# Designing a minibinder against a Sorangium cellulosum response regulatory domain-containing protein

The chemical problem at this site was how to cover greasy side chains while accommodating the acids right beside them. The target, a response regulatory domain-containing protein from Sorangium cellulosum, presented both across two helices and nearby loops.

Target sequence: MIFVVEDDRGVSEALVEVLLDEGYQVMTAGNGAEALARLREAPTPALIVLDLMMPVMDGYAFRAEQLRTPAIADVPVIVLTAGAAPRATELGHVDILKKPIDLIALLDAVGRYV

Starting 66-residue binder: MSEEERRRRRLKREAMREFRRIMRRMRALRERARRNGGLSPEEVEIYRELRRILKDLFFFLTSFPQ

Modelled complex:
């Protein structure tokens, strides 16, 4: 199961469609707070696809809380970024994909973890 | 909301519809290949073109702003 955390409905729908077509189960959240709430109630995902720029609770805040939560701290994360280099020190070890997203790069990155 | 923002949202909705249509066509070709033990040379070329279009649509759909 792959957990997609992305507030842009169009981006989220496109990600879900390609991941379902590859045969993965997918769960979604529109911000970091919703993501943390759903992770408390759901089985631990094999992978999180995380947008950094979201309202309510951004991806940096989500990642910080993830790292502080032993049950999910080691779940691999692919970060989606729209702009300049992210504040990498705050993210720890993550894979990074730039928007607009290359479909092949996405599927290659996902395949490394699932 | 500006006219340009409205236009871009319309274009993304149209692109998402086309994206889903392309996905369905590619899935149908994969099913046909499974049933028939492969695709004809013509069907292979159609599949490759559909994949190229899908990649371009995905790139557009994941673009910013928003």
């Amino acid at each position: 199961m792959i957990f997609v955390v992305e507030d842009d409905r169009g981006v989220s729908e496109a990600l879900v469609e390609v991941l379902l077509d590859e045969g993965y189960q997918v769960m979604t959240a529109g911000n970091g707070a919703e993501a943390l709430a759903r992770l408390r109630e759901a089985p631990t995902p094999a992978l999180i696809v995380l947008d950094l720029m979201m309202p309510v609770m951004d991806g940096y805040a989500f990642r910080a809380e993830q790292l502080r939560t032993p049950a999910i701290a080691d779940v691999p994360v692919i970060v989606l970024t729209a702009g300049a280099a992210p504040r990498a020190t705050e993210l720890g070890h993550v894979d990074i994909l730039k928007k607009p997203i290359d479909l092949i790069a996405l599927l290659d990155a996902v395949g490394r973890y699932v | 909301m500006s006219e340009e923002e409205r236009r871009r949202r319309r274009l993304k909705r149209e692109a998402m519809r086309e994206f889903r249509r392309i996905m369905r066509r590619m899935r149908a070709l994969r099913e046909r290949a499974r049933r028939n033990g492969g695709l004809s040379p013509e069907e292979v070329e159609i599949y490759r073109e559909l994949r190229r279009i899908l990649k371009d649509l995905f790139f557009f759909l994941t673009s910013f702003p928003q």

The structures were all computed, so read every binding effect as a prediction.

The binder's first helix ran along target Ala14 and Val18, with Arg20, Arg27 and Arg30 reaching toward the acidic row of Glu13, Glu17 and Asp21. Its second helix and tail covered the target from Lys99 to Leu106. Each variant was built on the current lead, the best design up to that point, and compared with it.

## F19Y

With F19Y, predicted affinity for the target fell. Phe19, on the binder's first helix, had rested against target Val18. Tyrosine instead touched Ala14 and Glu17 and hydrogen-bonded to the Ala14 backbone. That bond perhaps failed to repay the cost of taking a hydroxyl out of water.

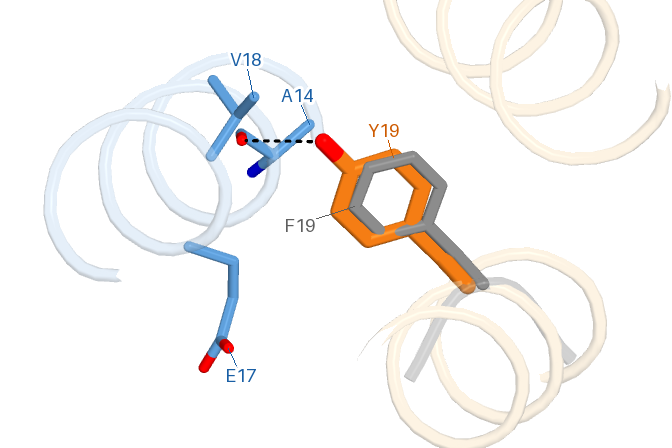
F19Y near target Ala14, Glu17 and Val18, with the old side chain gray, the new one orange and target residues blue. In every panel, a dashed line is a polar contact in that particular model; the text follows the consensus of the predictions, so the two can differ.

## F19R

Think of F19R as a major downgrade to predicted binding. Modelling gave no reliable complex, so there were no new contacts to inspect. Despite the nearby acids, a charge probably suited this spot beside target Val18 poorly.

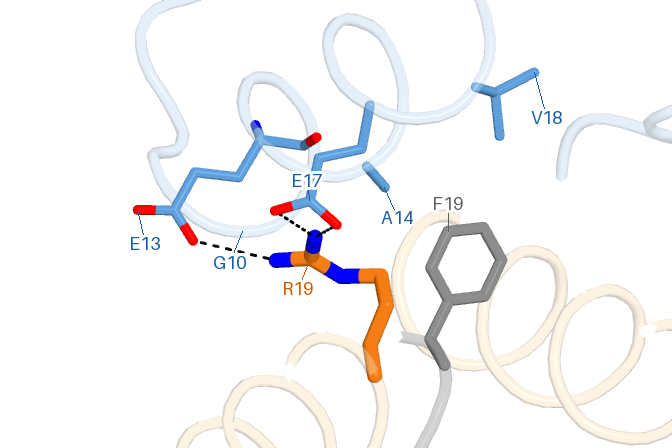
F19R with target Gly10, Glu13, Ala14, Glu17 and Val18.

## R27N+T62V

R27N+T62V left the design a much weaker binder in prediction, with no trustworthy placement. Binder Arg27 had formed a salt bridge with target Asp21, while Thr62, on the second helix, had touched Ile101 and hydrogen-bonded to its backbone. Asparagine lacks the charge and valine the hydroxyl, so either loss could have mattered.

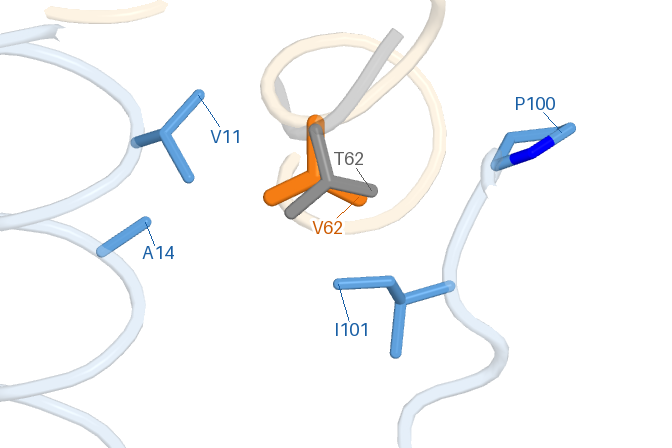
T62V with target Val11, Ala14, Pro100 and Ile101.

## M16N+F58Y

The complex bearing M16N+F58Y was predicted to be far looser, and its geometry was uncertain. Binder Met16 had covered target Ala14 and Glu17. Phe58, on the second helix, had filled a pocket lined by Ala14, Leu15, Val18, Ile101, Leu103 and Leu106. Both mutations put polar groups where nonpolar ones had made contact, and their effects could not be separated.

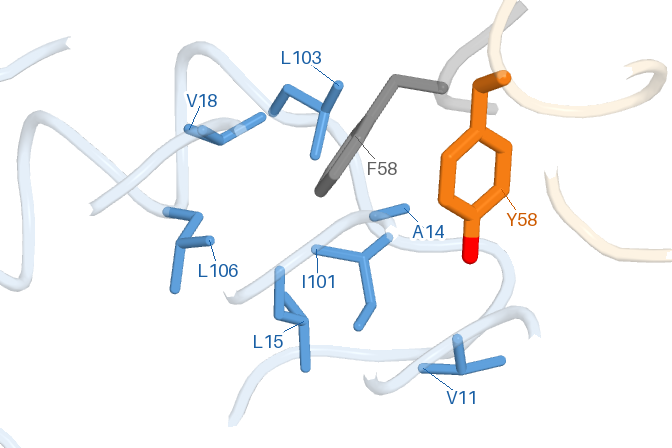
F58Y among target Val11, Ala14, Leu15, Val18, Ile101, Leu103 and Leu106.

## Q66M

The Q66M variant's engagement with the target likely remained steady. Neither glutamine nor methionine at the binder's C-terminus made a lasting contact.

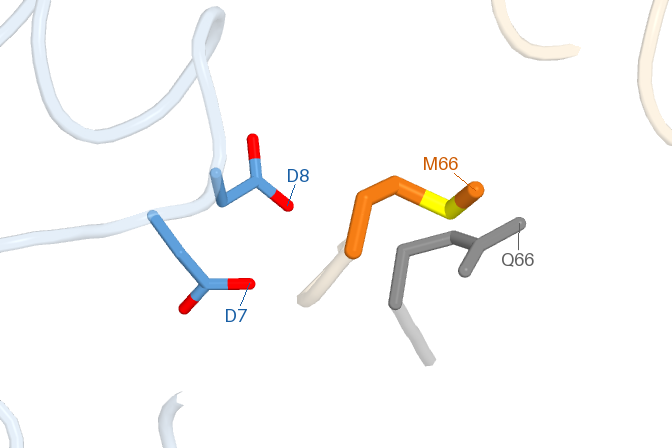
Q66M with target Asp7 and Asp8.

## F19L

When F19L was introduced, predicted binding improved, and this became the current lead. Leucine gave up the contact with target Val18 and only grazed Glu17, so contacts did not explain the gain. Given the tyrosine and arginine results, a smaller, nonpolar, helix-friendly residue may simply have fitted better.

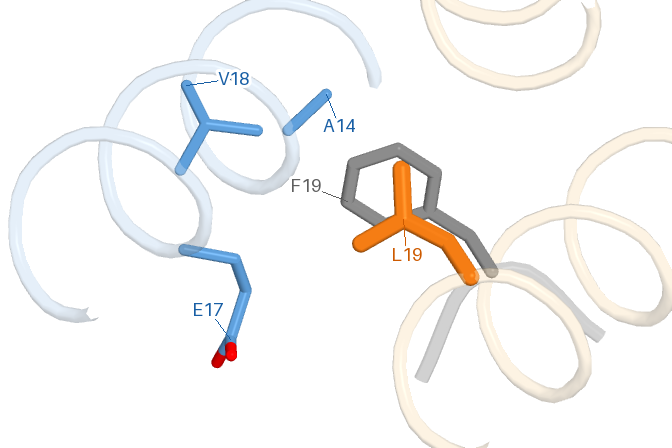
F19L with target Ala14, Glu17 and Val18.

## R27Y+R30E

With R27Y+R30E, computed affinity dropped sharply. Both binder arginines had paired with target Asp21, and neither replacement kept a stable contact. Binder Lys55 also traded its contacts with Leu103 and Ile104 for a salt bridge to Asp102. Removing positive charge near Asp21 while adding an acid was a plausible cause.

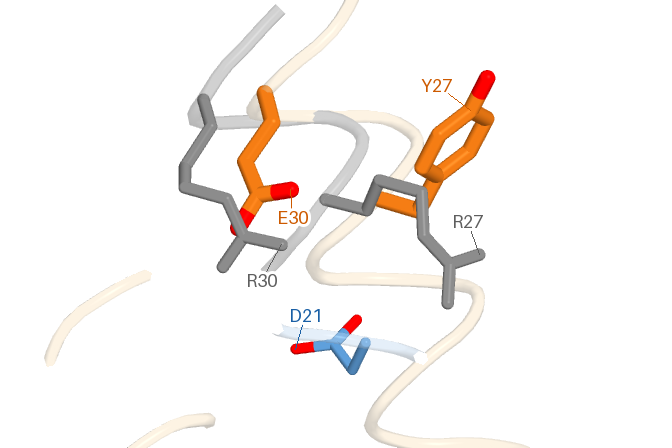
R27Y and R30E with target Asp21.

## M16F

M16F amounted to a neutral mutation for predicted binding and was not kept. The ring covered target Glu13, Ala14 and Glu17, just as methionine did in the current lead. Elsewhere, binder Gln66 reached Asp8 and Arg20 lost its salt bridge to Glu13.

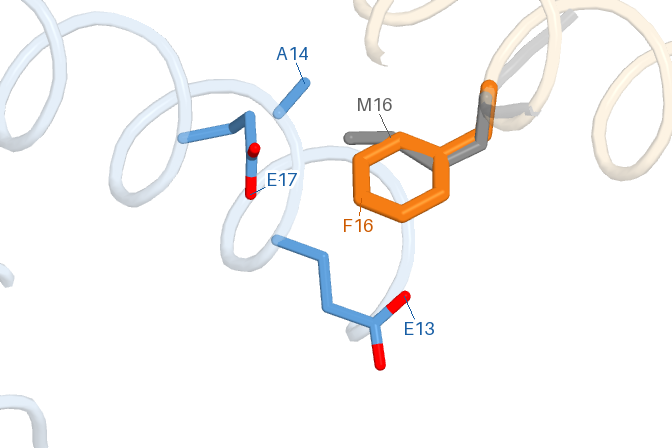
M16F with target Glu13, Ala14 and Glu17.

## L61N+S63M

L61N+S63M made for a weaker binder in the model. Leu61, late in the binder's second helix, had leaned on target Ala14, whereas asparagine merely brushed Gly10, Val11 and Ala14. In the tail, Met63 touched Pro100 as serine had. I would suspect the polar amide on a nonpolar surface, though neither mutation was tested alone.

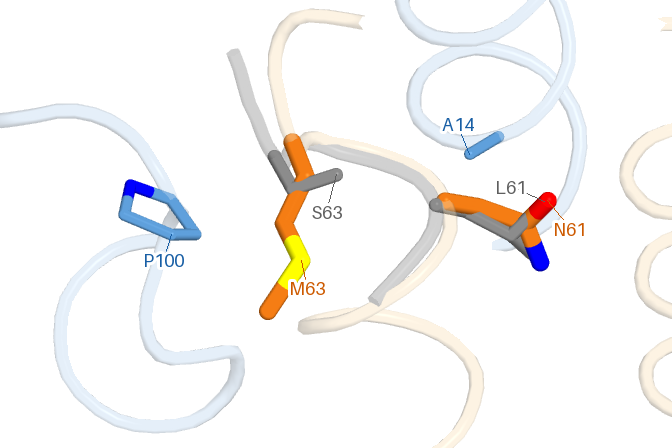
L61N and S63M with target Ala14 and Pro100.

## L54I+L61F

The complex with L54I+L61F was likely much looser, and no dependable arrangement emerged. On the binder's second helix, Leu54 had contacted target Leu103 and Leu61 had contacted Ala14. Both stayed hydrophobic, which suggested a shape problem: isoleucine branches nearer the backbone, and phenylalanine needs more room.

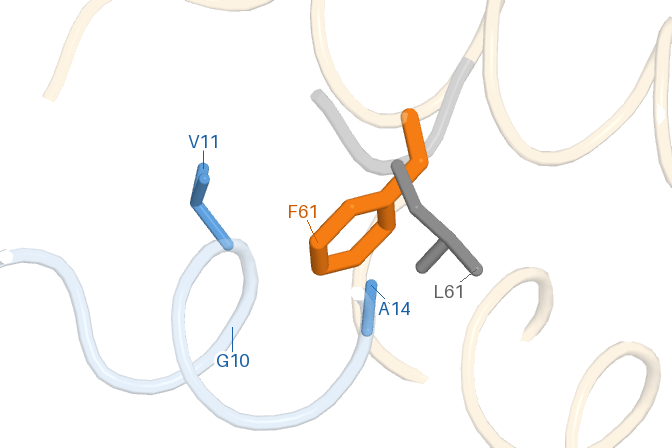
L61F with target Gly10, Val11 and Ala14.

## F59Y

The F59Y variant's predicted engagement held about level, so the current lead stayed. Either ring on the binder's second helix lay against target Pro100, apparently with room for the hydroxyl. Binder Lys55 gained a salt bridge to Asp102 and left Leu103.

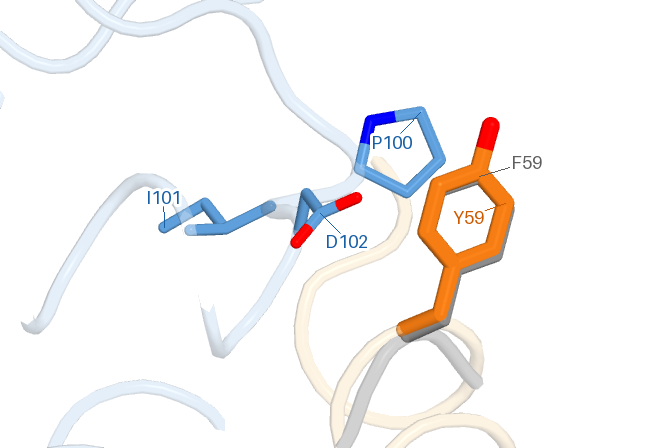
F59Y with target Pro100, Ile101 and Asp102.

## F64P

Introducing F64P improved modelled binding, and it was carried forward. In the current lead, Phe64 in the binder's tail had touched only target Ala82. Proline kept that contact and also met Lys99 and Pro100. Its compact ring restricts the backbone and may have settled the tail against these loops.

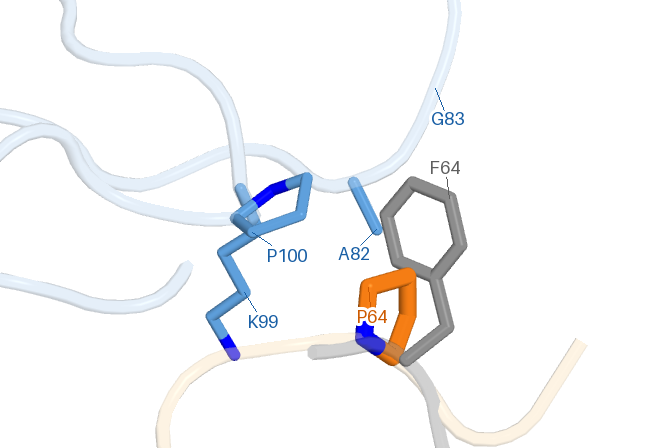
F64P with target Ala82, Gly83, Lys99 and Pro100.

## R30A+L61F

With R30A+L61F, predicted affinity fell steeply, and the binder could not be placed with confidence. Alanine removed the charge that had paired with target Asp21, and phenylalanine added bulk over Ala14. L61F had now appeared in both this pair and L54I+L61F, which made it suspect without isolating it.

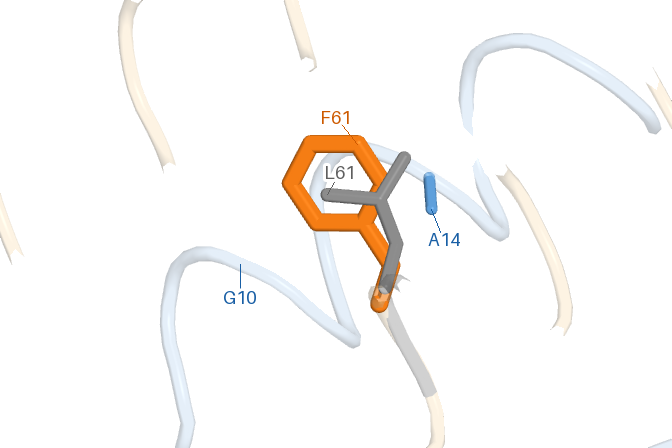
L61F with target Gly10 and Ala14.

## F58E

F58E came out as a downgrade to predicted binding. Glutamate kept target Ile101 and Leu103 but lost the rest of the pocket. It hydrogen-bonded to the Leu103 backbone and sat against the like charge of Asp102. The binder shifted, with Leu19 moving onto Val18 and Leu103, and Met23 leaving Glu17 and Asp21 for Ile104. A carboxylate was presumably a poor match for so greasy a pocket.

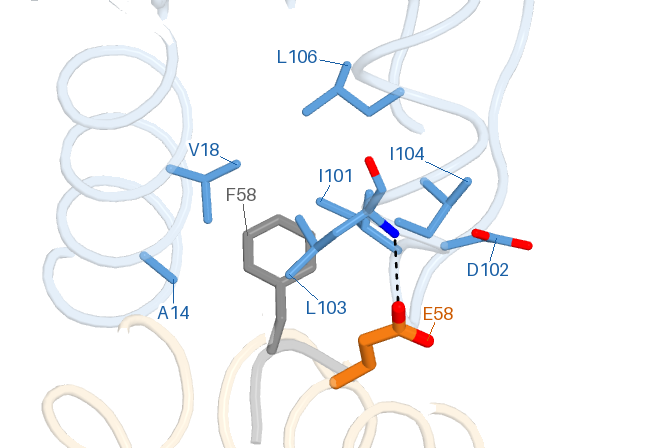
F58E with target Ala14, Val18, Ile101, Asp102, Leu103, Ile104 and Leu106.

## K55E+L61I

K55E+L61I gave a stronger predicted binder, which became the current lead. Binder Lys55 had paired with target Asp102 and touched Ile104, while glutamate lay against Leu103 and Ile104. At position 61, the contact moved from Ala14 to Gly10. The salt bridge was evidently dispensable, perhaps because exposed ion pairs often contribute little, but neither mutation could be credited alone.

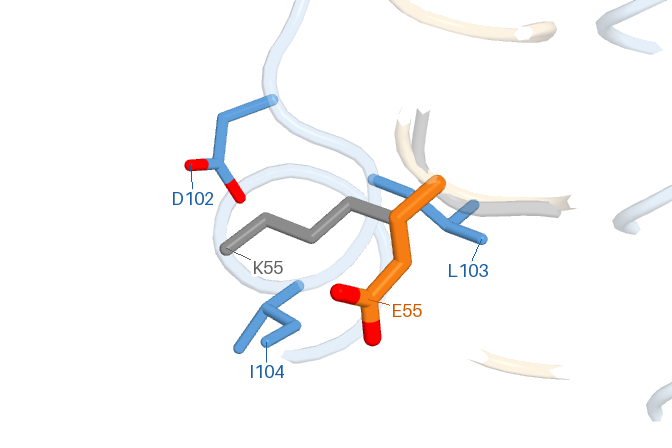
K55E with target Asp102, Leu103 and Ile104.

## R20Q+F58Y

The complex carrying R20Q+F58Y was expected to be far looser. Binder Gln20 still touched target Glu17 but lacked the arginine's salt bridges to Glu13 and Glu17. Tyr58 stayed in the pocket yet lost Leu15, while binder Leu19 left Glu17 and Glu55 left Leu103. A buried hydroxyl would also fit the M16N+F58Y result, although the lost charge could have contributed here.

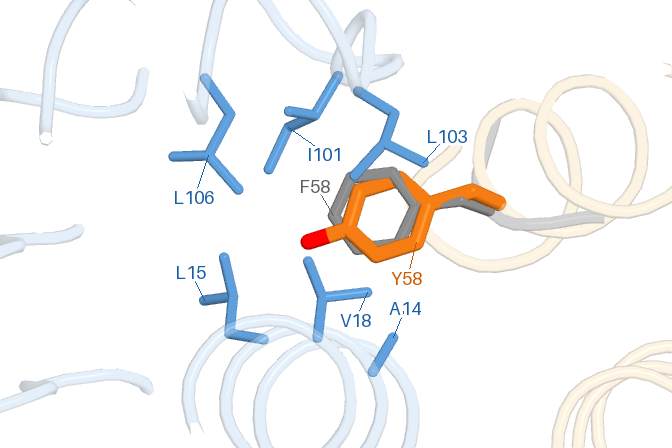
F58Y with target Ala14, Leu15, Val18, Ile101, Leu103 and Leu106.

## F59Y with Glu55, Ile61 and Pro64 in place

On this background, the F59Y variant's engagement was likely unchanged, and it was not adopted. Both rings contacted target Pro100 and Ile101, so the hydroxyl again appeared to add nothing.

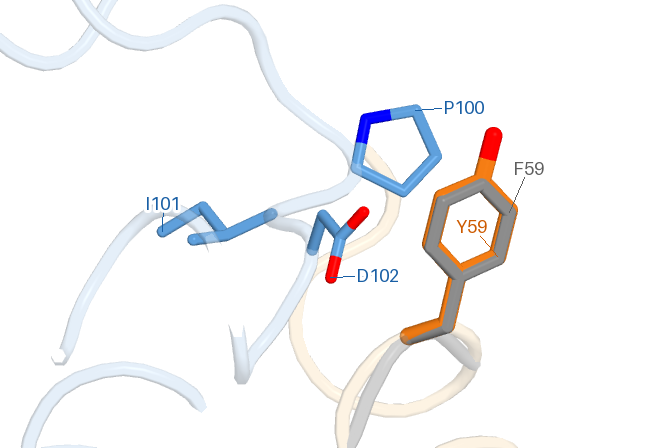
F59Y beside target Pro100, Ile101 and Asp102.

## M16F+M23L

When M16F+M23L went into the current lead, predicted binding improved, and both were kept. Binder Phe16 retained target Glu13, Ala14 and Glu17. Leu23, farther along the first helix, kept Glu17 and Asp21 but lost Val18. Arg20 lost its salt bridges and Ile61 its Gly10 contact, so the contacts offered no explanation. M16F alone had been neutral, hinting at M23L or the combination, but that was on an earlier background.

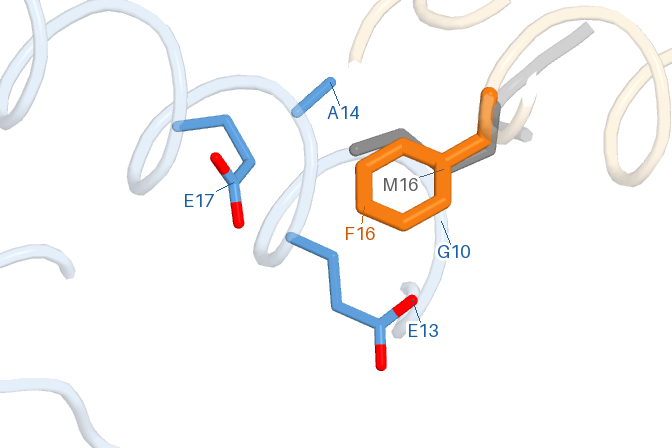
M16F with target Gly10, Glu13, Ala14 and Glu17.

## What this target wants from a binder

The best design carried M16F+F19L+M23L+K55E+L61I+F64P. It was predicted to bind far better than the starting design, with a confidently modelled interface.

Final sequence: MSEEERRRRRLKREAFRELRRILRRMRALRERARRNGGLSPEEVEIYRELRRILEDLFFFITSPPQ

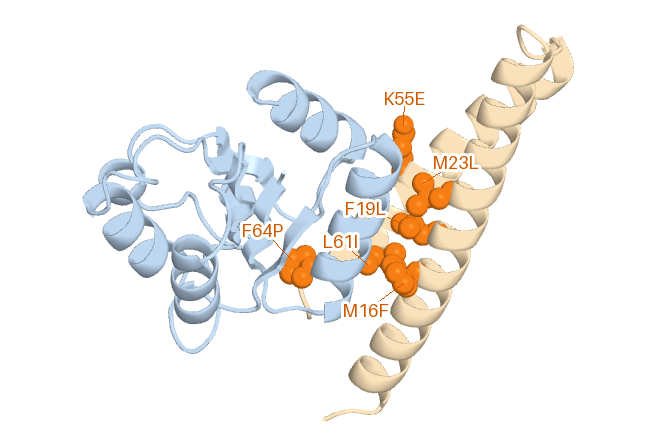
The final complex, with the target pale blue, the binder pale orange and side chains that differ from the start as orange spheres.

The predictions favored phenylalanine at binder position 58, filling the hydrophobic pocket between the target helices. Around it, they favored Leu54 against target Leu103, either phenylalanine or tyrosine at 59 over Pro100, and Thr62 bonding to the Ile101 backbone. Pro64 suited the target loops, and Glu55 with Ile61 worked as a pair.

On the first helix, the predictions favored a large nonpolar residue at 16 and leucine at 19 and 23. Arg30 kept its salt bridge to target Asp21. The bridges from Arg20 and Arg27 were absent in the final model, but every variant replacing one of these arginines fared much worse, so I would retain them.

The predictions argued against tyrosine or arginine at 19 and glutamate at 58. With less certainty, because the evidence came from paired mutations, they also argued against tyrosine at 58, phenylalanine or asparagine at 61, and stripping positive charge from the face opposite Asp21.